# Changing an antibody Fv against a *Hoylesella shahii* cyclo-ligase

The target was 5-formyltetrahydrofolate cyclo-ligase from *Hoylesella shahii*, possibly just one domain of it. Every structure and outcome here came from prediction, and none from a laboratory measurement.

Target sequence: MKQENKETTAVDVQPYIDALMHTFSPAATPEETTHFFTTAEVMAGMQQINPSLAVSAEQVAHALARAGFRLCNRPGSQGISFRWMFREKAPRGQDVRTK

Starting Fv: VH: EVQLVESGGGLVQPGGSLRLSCAASGYTTSVYYFHWVRQAPGKGLEWVGMINEDSGYTRFNPNFKDRFTISADTSKNTAYLQMNSLRAEDTAVYYCATTTYTGWFLAYWGQGTLVTVSS VL: DIQMTQSPSSLSASVGDRVTITCKSSQSAYNDEIDLDLLAWYQQKPGKAPKLLIYWAFQPESGVPSRFSGSGSGTDFTLTISSLQPEDFATYYCQQVYDYVSTFGQGTKVEIK

Predicted starting complex, target first:
């Protein structure tokens, strides 16, 4: 008998969200978005850091929502429904060449 | 900040028609979804329908599908609600509201326009 | 058709009270494409348009005071006001979205004594 058991997969995802937010910040609009990711793509990125990571899509989506990330239905995505809007930060400590 | 202004409300006889307008201004990106929500005097909120401004795709509360149509003019940032075969129970304040990019949650609302259907 | 039932229909409470409003749906609000519940809460004061308070069942909209919180999943949801303030006297609505169709609950009127 197998029931859904969130406690056996209750991994703290916050360190991985923190790691993402060294490189990305939440974008509020498609125009300021540099990267459009599905929840599955974000999970795959976390699994690159830790290949044994066992998280659910629900855990990741809730963590992204709490961190202030927002969704859009990106036009022209050929039936892909919804993606999280990420904005890539300027590299820390790099000279500002465009100013 | 998005601002929405409804207009076109007024007194109309049963069986008549009326077109409401919702003009949008003050946003930094395109508004993609317009919704109409109505509220009869002393009653709760009732969703009427929506339009995706970019594609023209619409969805309706089944109670209104055959009598009401929604359209948009993107060059004017304006949505319209065409109401036909009006009945006394259609008397309500009609709100326009928008969502930003998913079509779900109504983040911006207009002040409403009153429609009175009475003989 | 989705049915959304709020409880209670009305209540009276004193400033500082904890207020709990529930919303029950005949159909799960969970959207498995985004892994979030498509459930929102709105506040409406007399003579004003509604204001979005909470989306995705739990996430506060910008500028919403921290005393407002949302919880629940699937078919059962709760809006909590941890310490009722005079400006919180209003009617509260839940909204579920399914396939871009919105359904509102019947509303809960909160009166402050």
């Amino acid at each position: 008998m197998k029931q859904e058991n969130k406690e056996t997969t209750a991994v703290d995802v916050q360190p991985y969200i923190d790691a993402l937010m060294h490189t990305f910040s939440p974008a509020a609009t498609p125009e300021e978005t540099t990267h459009f990711f599905t929840t599955a793509e974000v999970m795959a990125g976390m699994q690159q850091i830790n290949p044994s990571l066992a998280v659910s899509a629900e855990q990741v989506a809730h963590a992204l929502a709490r961190a202030g990330f927002r969704l859009c239905n990106r036009p022209g995505s050929q039936g892909i429904s919804f993606r999280w809007m990420f904005r890539e930060k300027a590299p820390r400590g790099q000279d500002v060449r465009t100013k | 900040e998005v601002q929405l202004v409804e207009s076109g409300g007024g007194l109309v006889q049963p069986g008549g028609s009326l077109r409401l307008s919702c003009a949008a201004s003050g946003y930094t990106t395109s508004v993609y979804y317009f919704h109409w929500v109505r509220q009869a005097p002393g009653k709760g909120l009732e969703w009427v329908g929506m339009i995706n401004e970019d594609s023209g795709y619409t969805r309706f509360n089944p109670n209104f599908k055959d009598r009401f149509t929604i359209s948009a003019d993107t060059s004017k940032n304006t949505a319209y609600l065409q109401m036909n075969s009006l009945r006394a129970e259609d008397t309500a304040v009609y709100y326009c509201a928008t969502t930003t990019y998913t079509g779900w949650f109504l983040a911006y609302w207009g002040q409403g326009t009153l429609v009175t259907v009475s003989s | 058709d989705i049915q959304m039932t709020q409880s209670p229909s009305s209540l009276s409470a004193s400033v500082g009270d904890r207020v709990t409003i529930t919303c029950k749906s005949s159909q799960s609000a969970y959207n498995d494409e985004i892994d979030l519940d498509l459930l929102a809460w709105y506040q409406q004061k007399p003579g004003k348009a509604p204001k979005l308070l909470i989306y995705w069942a739990f996430q506060p909209e910008s500028g919403v005071p921290s005393r407002f919180s949302g919880s629940g999943s699937g078919t059962d949801f709760t809006l909590t006001i941890s310490s009722l303030q005079p400006e919180d006297f209003a009617t509260y609505y839940c909204q579920q979205v399914y396939d871009y169709v919105s359904t509102f609950g019947q509303g809960t009127k909160v009166e402050i004594k």

Residues are numbered sequentially along each chain, without an antibody numbering scheme. Binder residues are labelled heavy or light.

In the starting model, CDR-H3 lay along a target loop, with heavy Tyr101 against Cys72 and heavy Thr102 and Trp104 against Leu71 and Phe82. The light chain covered the neighbouring helix: CDR-L1 met the target from Ala57 to His62, and CDR-L2 continued to Arg66. Each trial was built on and compared with the best design so far, called the reference.

## Trial 1: heavy S30I/T102S/A107E

With heavy S30I/T102S/A107E, the binder was predicted to bind more tightly, and it became the reference. In CDR-H3, heavy Glu107 formed a salt bridge with target Arg70, where alanine had made no lasting contact. Heavy Ser102 only grazed the Leu71 and Phe82 surface that threonine had rested on, while position 30 in CDR-H1 stayed clear of the target. The charge pair was a plausible contributor, but the three changes came together.

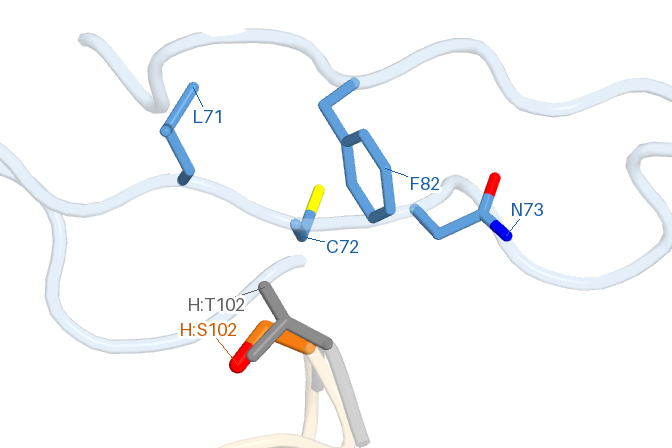
Heavy T102S beside target Leu71, Cys72, Asn73 and Phe82, with the old side chain gray, the new one orange and the target's residues blue. Only one of the repeated predictions is pictured each time, with dashes for its possible hydrogen bonds; the description keeps to bonds found in a majority of the models.

## Trial 2: light F58Y

Under light F58Y, predicted affinity fell sharply, and the reference stood. Light Phe58 in CDR-L2 had lain against target His62, Ala65 and Arg66. The variant could not be placed reliably. Tyrosine adds only a hydroxyl, which may have lacked room or a partner in this pose.

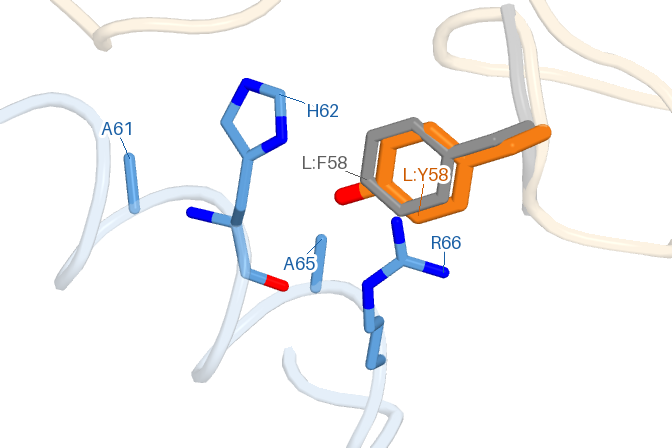
Light F58Y laid onto the earlier design's pose, with target Ala61, His62, Ala65 and Arg66.

## Trial 3: heavy Y101S, light I34Y/F58L

Against the target, the heavy Y101S and light I34Y/F58L form was predicted to perform far worse than the reference, and was dropped. Heavy Tyr101 had covered target Pro30 and Cys72, light Ile34 in CDR-L1 had met Leu71 and Phe82, and light Phe58 had lined the helix. No dependable pose emerged. Reshaping three largely nonpolar contacts at once left the cause unresolved.

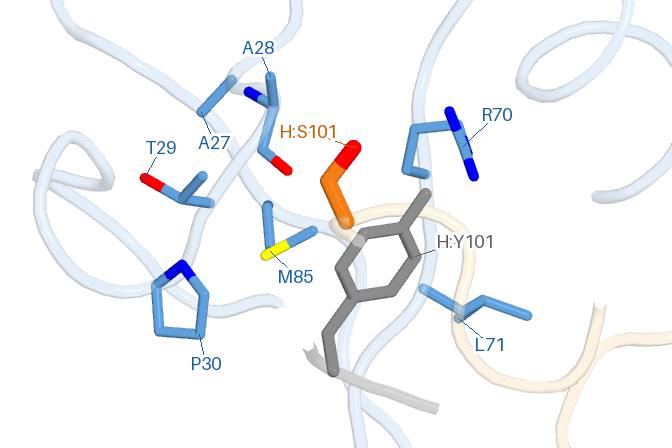
Heavy Y101S laid onto the earlier design's pose, near target Thr29, Pro30, Arg70 and Leu71.

## Trial 4: light E33I/D35G

Given light E33I/D35G, the binder was expected to bind far worse, so neither change was kept. In CDR-L1, light Glu33 had hydrogen-bonded to the backbone of target Ser81 and touched Phe82, while light Asp35 had rested on Ala57. The variant's placement was uncertain. Isoleucine cannot make a side-chain hydrogen bond and glycine can loosen a loop, so either might have contributed.

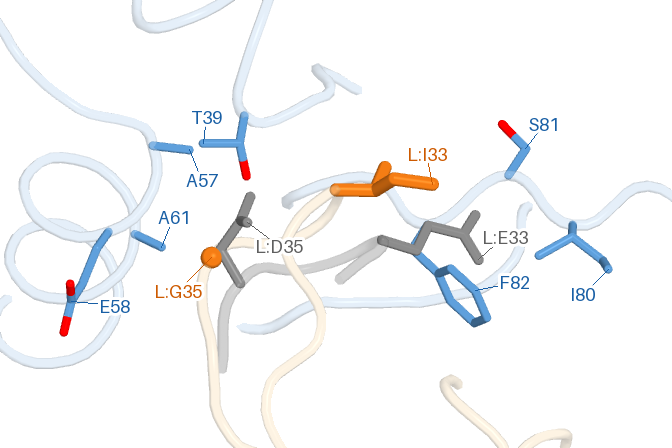
Light E33I/D35G with target Ala57, Glu58, Ser81 and Phe82.

## Trial 5: light Y55W

With light Y55W, the binder was predicted to bind far more loosely, and tyrosine stayed. This framework residue beside CDR-L2 had only brushed target Arg70, yet the variant had no trustworthy pose. So faint a contact did not explain the loss, though the larger indole may have crowded its neighbours.

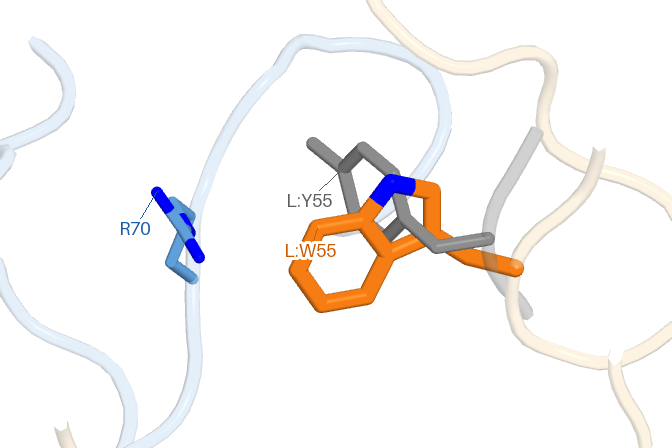
Light Y55W beside target Arg70.

## Trial 6: heavy E107V

Under heavy E107V, computed affinity moved downward, and glutamate was retained. The salt bridge to target Arg70 disappeared, and valine found no lasting contact in its place. This single change supported the inference that an acid here helps by pairing with the arginine.

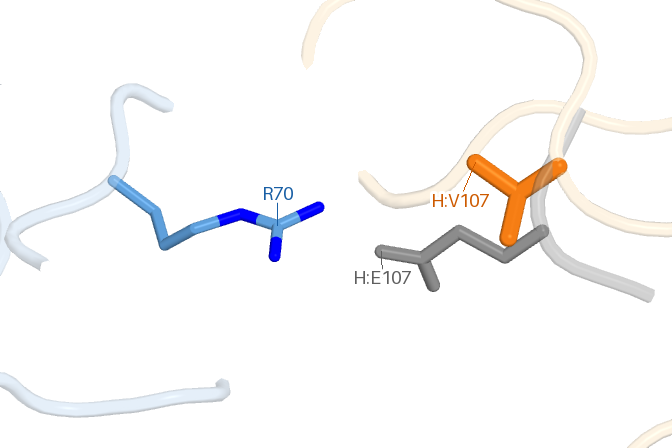
Heavy E107V beside target Arg70.

## Trial 7: light E33D/D35Y/F58I

The light E33D/D35Y/F58I form performed far worse than the reference in the prediction, and was set aside. It shortened the acid that had reached target Ser81, put a ring beside Ala57 and removed the ring lying against His62, Ala65 and Arg66. With no reliable pose, the loss could not be assigned to any one change.

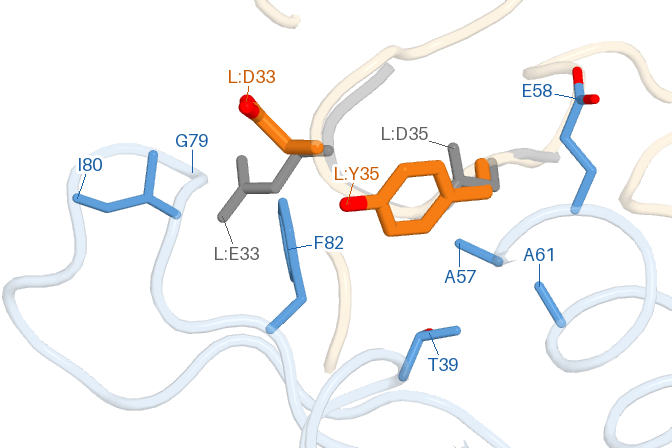
Light E33D/D35Y with target Thr39, Ala57, Glu58 and Phe82.

## Trial 8: heavy Y32H, light Y55D/F58L

Given heavy Y32H and light Y55D/F58L, the binder was expected to bind worse, and the reference held. Heavy His32 in CDR-H1 lost tyrosine's hydrogen bond to target Glu31, while light Leu58 kept phenylalanine's partners. Light Asp55 gained a salt bridge with target Arg70, but the pose shifted and heavy Glu107 lost its own.

Light Trp56 and Gln59 picked up contacts, whereas light Glu33 left target Phe82 and light Ile34 left Leu71. The added acid appeared to replace an existing charge pair instead of supplementing it.

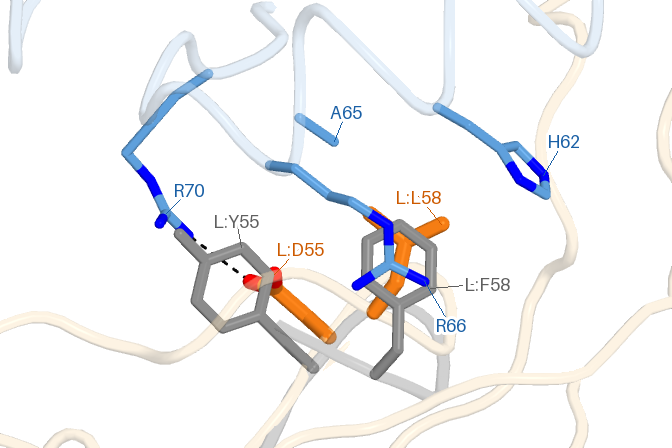
Light Y55D/F58L with target His62, Ala65, Arg66 and Arg70.

## Trial 9: light D35Y

With light D35Y, the binder was predicted to bind more tightly, and it became the reference. Aspartate had touched only target Ala57. Tyrosine spread across Thr39, Ala57 and Glu58, and its backbone hydrogen-bonded to His62. The ring probably helped by covering more surface and by removing a negative charge near Glu58. The same change had been part of trial 7, showing how a combination can conceal a useful member.

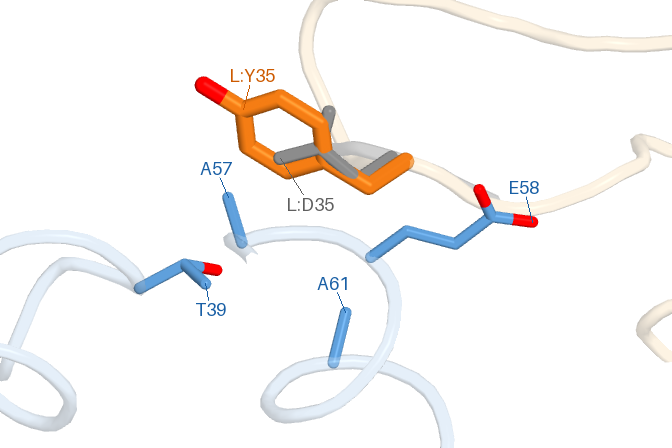
Light D35Y with target Thr39, Ala57, Glu58 and Ala61.

## Trial 10: light F58I

Under light F58I, predicted affinity dropped steeply, and phenylalanine stayed. Isoleucine kept the contact with target His62 but lost Ala65 and Arg66. In this pose, the shorter, branched side chain apparently could not span the helix as the ring had.

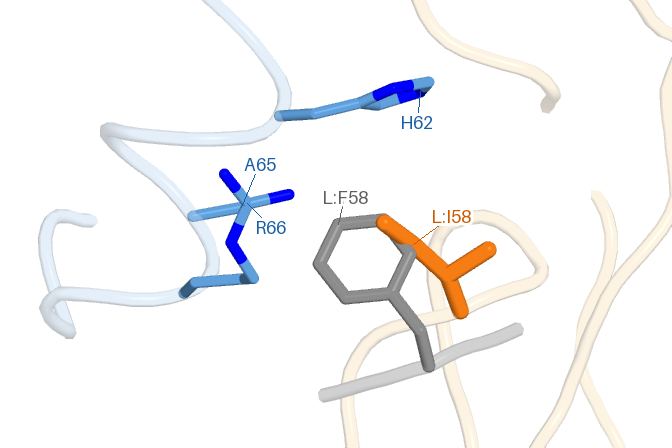
Light F58I with target His62, Ala65 and Arg66.

## Trial 11: heavy Y101D/S102E, light L36R

The heavy Y101D/S102E and light L36R form was computed to perform far worse than the reference, and was discarded. The pose shifted: heavy residues 101 and 102 left their sites around target Pro30, Cys72 and Leu71 and ended up near Ala65 and Arg66. In CDR-L1, light Arg36 paired with target Glu58, giving up leucine's contacts with Ala61, His62 and Trp84.

Heavy Glu107 also lost target Arg70, and light Trp56 lost Ala65 and Leu71. Together, the new charges seemed poorly suited to these largely nonpolar sites.

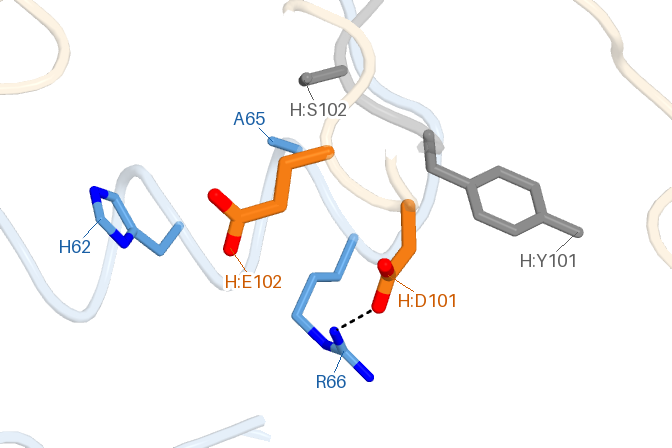
Heavy Y101D/S102E with target His62, Ala65 and Arg66, the old binder laid onto the new pose.

## Trial 12: light Y30V

Given light Y30V, the binder was expected to bind worse, so tyrosine remained. In CDR-L1, light Tyr30 had just reached target Glu58, and valine made no persistent contact. The lost touch was faint, so the ring may also have supported the loop's shape.

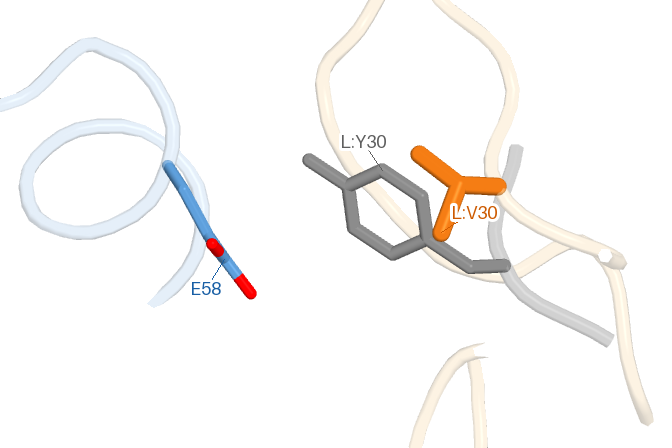
Light Y30V beside target Glu58.

## Trial 13: heavy S102V

With heavy S102V, the binder was predicted to bind more loosely, and serine was kept. Valine settled against target Leu71, Cys72 and Phe82, much as the original threonine had, whereas serine only skimmed Leu71 and Phe82. The fuller contact did not explain the result. A small, unbranched residue may have suited CDR-H3 better.

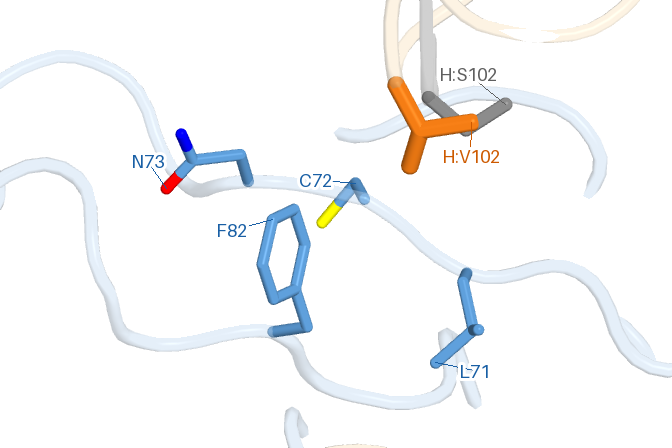
Heavy S102V with target Leu71, Cys72, Asn73 and Phe82.

## Trial 14: heavy Y101R, light Y35T

Under heavy Y101R and light Y35T, modelled affinity fell a long way, and the reference stood. Both changes removed a ring, the first from target Thr29, Pro30 and Cys72 and the second from Thr39, Ala57 and Glu58. No convincing pose remained. Neither a flexible cation nor a short threonine reproduces a flat aromatic face, although their separate costs were unknown.

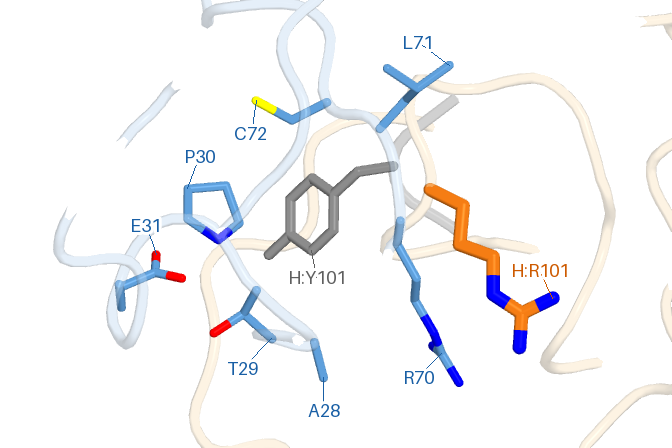
Heavy Y101R with target Thr29, Pro30, Glu31 and Cys72.

## Trial 15: heavy S102V, light F58H

The heavy S102V and light F58H form was predicted to perform far worse than the reference, and was dropped. Heavy Val102 again met target Leu71, Cys72 and Phe82, while light His58 retained only target His62. Light Trp56 lost target Ala65 and Trp84, and light Gln59 moved its hydrogen bond from the backbone of Ala65 to that of Arg66. Valine alone had cost less, suggesting that the smaller, more polar histidine added to the loss.

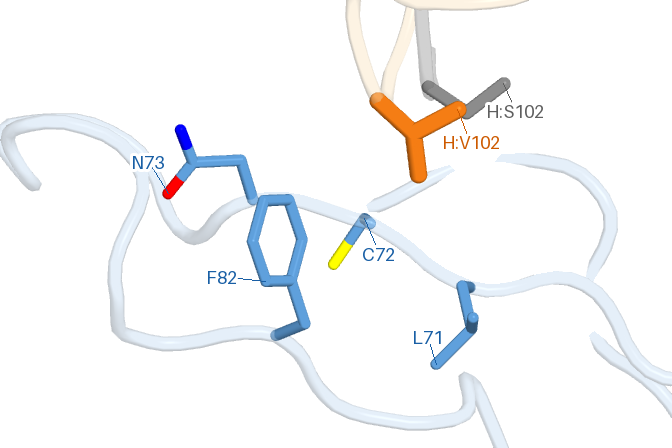
Heavy S102V with target Leu71, Cys72, Asn73 and Phe82.

## Trial 16: light L36Y/F58Y/Q59E

Given light L36Y/F58Y/Q59E, the binder was expected to bind far worse, and none of the changes was kept. Light Leu36 had fitted among target Ala61, His62 and Trp84, where tyrosine may have been too large. In CDR-L2, light Gln59 had donated a hydrogen bond to the backbone of target Ala65, which a charged glutamate cannot do. The pose was unresolved, as it had been with F58Y alone, so the other changes could not be judged.

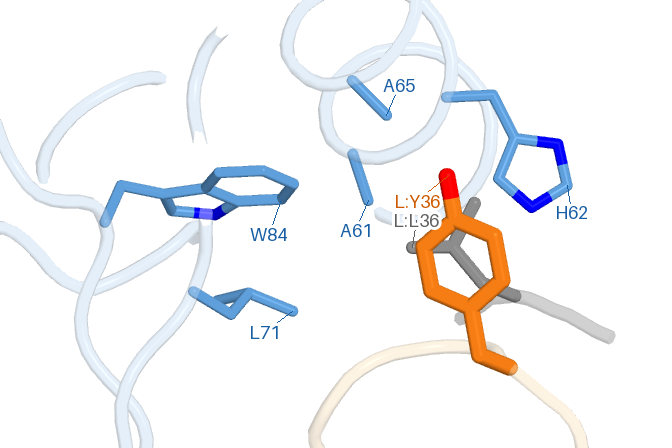
Light L36Y with target Ala61, His62, Ala65, Leu71 and Trp84.

## Trial 17: light Q59D

With light Q59D, the binder was predicted to bind more tightly, and it became the reference. Aspartate exchanged the bond to the backbone of target Ala65 for a salt bridge with Arg66 and a hydrogen bond to His62, lying against both. A short acid seemed well matched to these two side chains.

The pose also shifted. Heavy Tyr32 hydrogen-bonded to target Glu31 and heavy Tyr33 engaged Asn73, while heavy Tyr101 left Cys72 and light Trp56 left Ala65 and Trp84. The gain may have reflected this whole rearrangement.

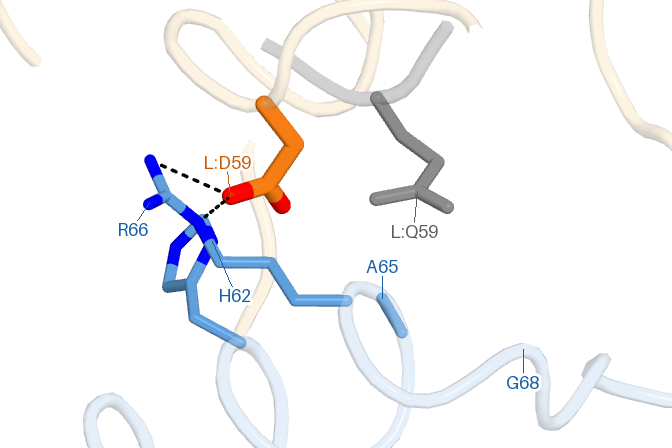
Light Q59D with target His62, Ala65, Arg66 and Gly68.

## Trial 18: heavy T29P, light F58I

Under heavy T29P and light F58I, predicted affinity moved upward, and both were carried forward. Heavy position 29 in CDR-H1 had no lasting target contact before or after. Light Ile58 did what phenylalanine had done in the shifted pose, touching target His62 and hydrogen-bonding to Arg66 through its own backbone.

The contacts therefore did not explain the gain, and proline may have stiffened its loop. Unlike in trial 10, the ring no longer spanned the helix, which may have made it replaceable.

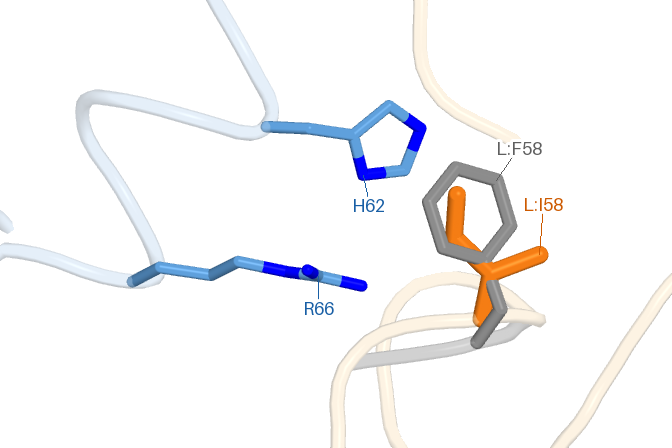
Light F58I with target His62 and Arg66.

## The final design

The best design came from trial 18 and carried heavy T29P/S30I/T102S/A107E and light D35Y/F58I/Q59D. It was predicted to bind far better than the start, with a confidently modelled interface.

Final Fv: VH: EVQLVESGGGLVQPGGSLRLSCAASGYTPIVYYFHWVRQAPGKGLEWVGMINEDSGYTRFNPNFKDRFTISADTSKNTAYLQMNSLRAEDTAVYYCATTTYSGWFLEYWGQGTLVTVSS VL: DIQMTQSPSSLSASVGDRVTITCKSSQSAYNDEIYLDLLAWYQQKPGKAPKLLIYWAIDPESGVPSRFSGSGSGTDFTLTISSLQPEDFATYYCQQVYDYVSTFGQGTKVEIK

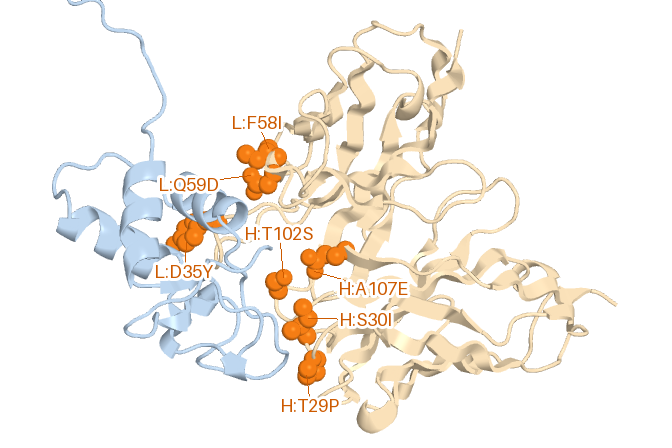
The whole final complex, with the target pale blue, the binder pale orange and the side chains that differ from the start as orange spheres.

## What this target wants from a binder

The predictions favored acids facing the target's arginines: heavy Glu107 at Arg70 and light Asp59 at Arg66 and His62. Heavy Asp54 also paired with target Arg74 in the final model, though it was never varied.

They favored tyrosine at light 35 and light 30, both near target Glu58. Heavy Tyr101 over target Thr29 and Pro30, light Leu36 against Ala61, His62 and Trp84, and light Ile34 against Leu71 and Phe82 also looked worth keeping, although each was changed only in combinations. Heavy 102 did better with serine than valine. Light 58 depended on context, favoring phenylalanine while it spanned the helix and accepting isoleucine alongside light Asp59 and heavy Pro29.

The predictions argued against tryptophan at light 55, tyrosine at light 58, and loading the nonpolar sites with charge. An added contact or salt bridge was no guarantee of a predicted gain, particularly when existing contacts were lost in exchange.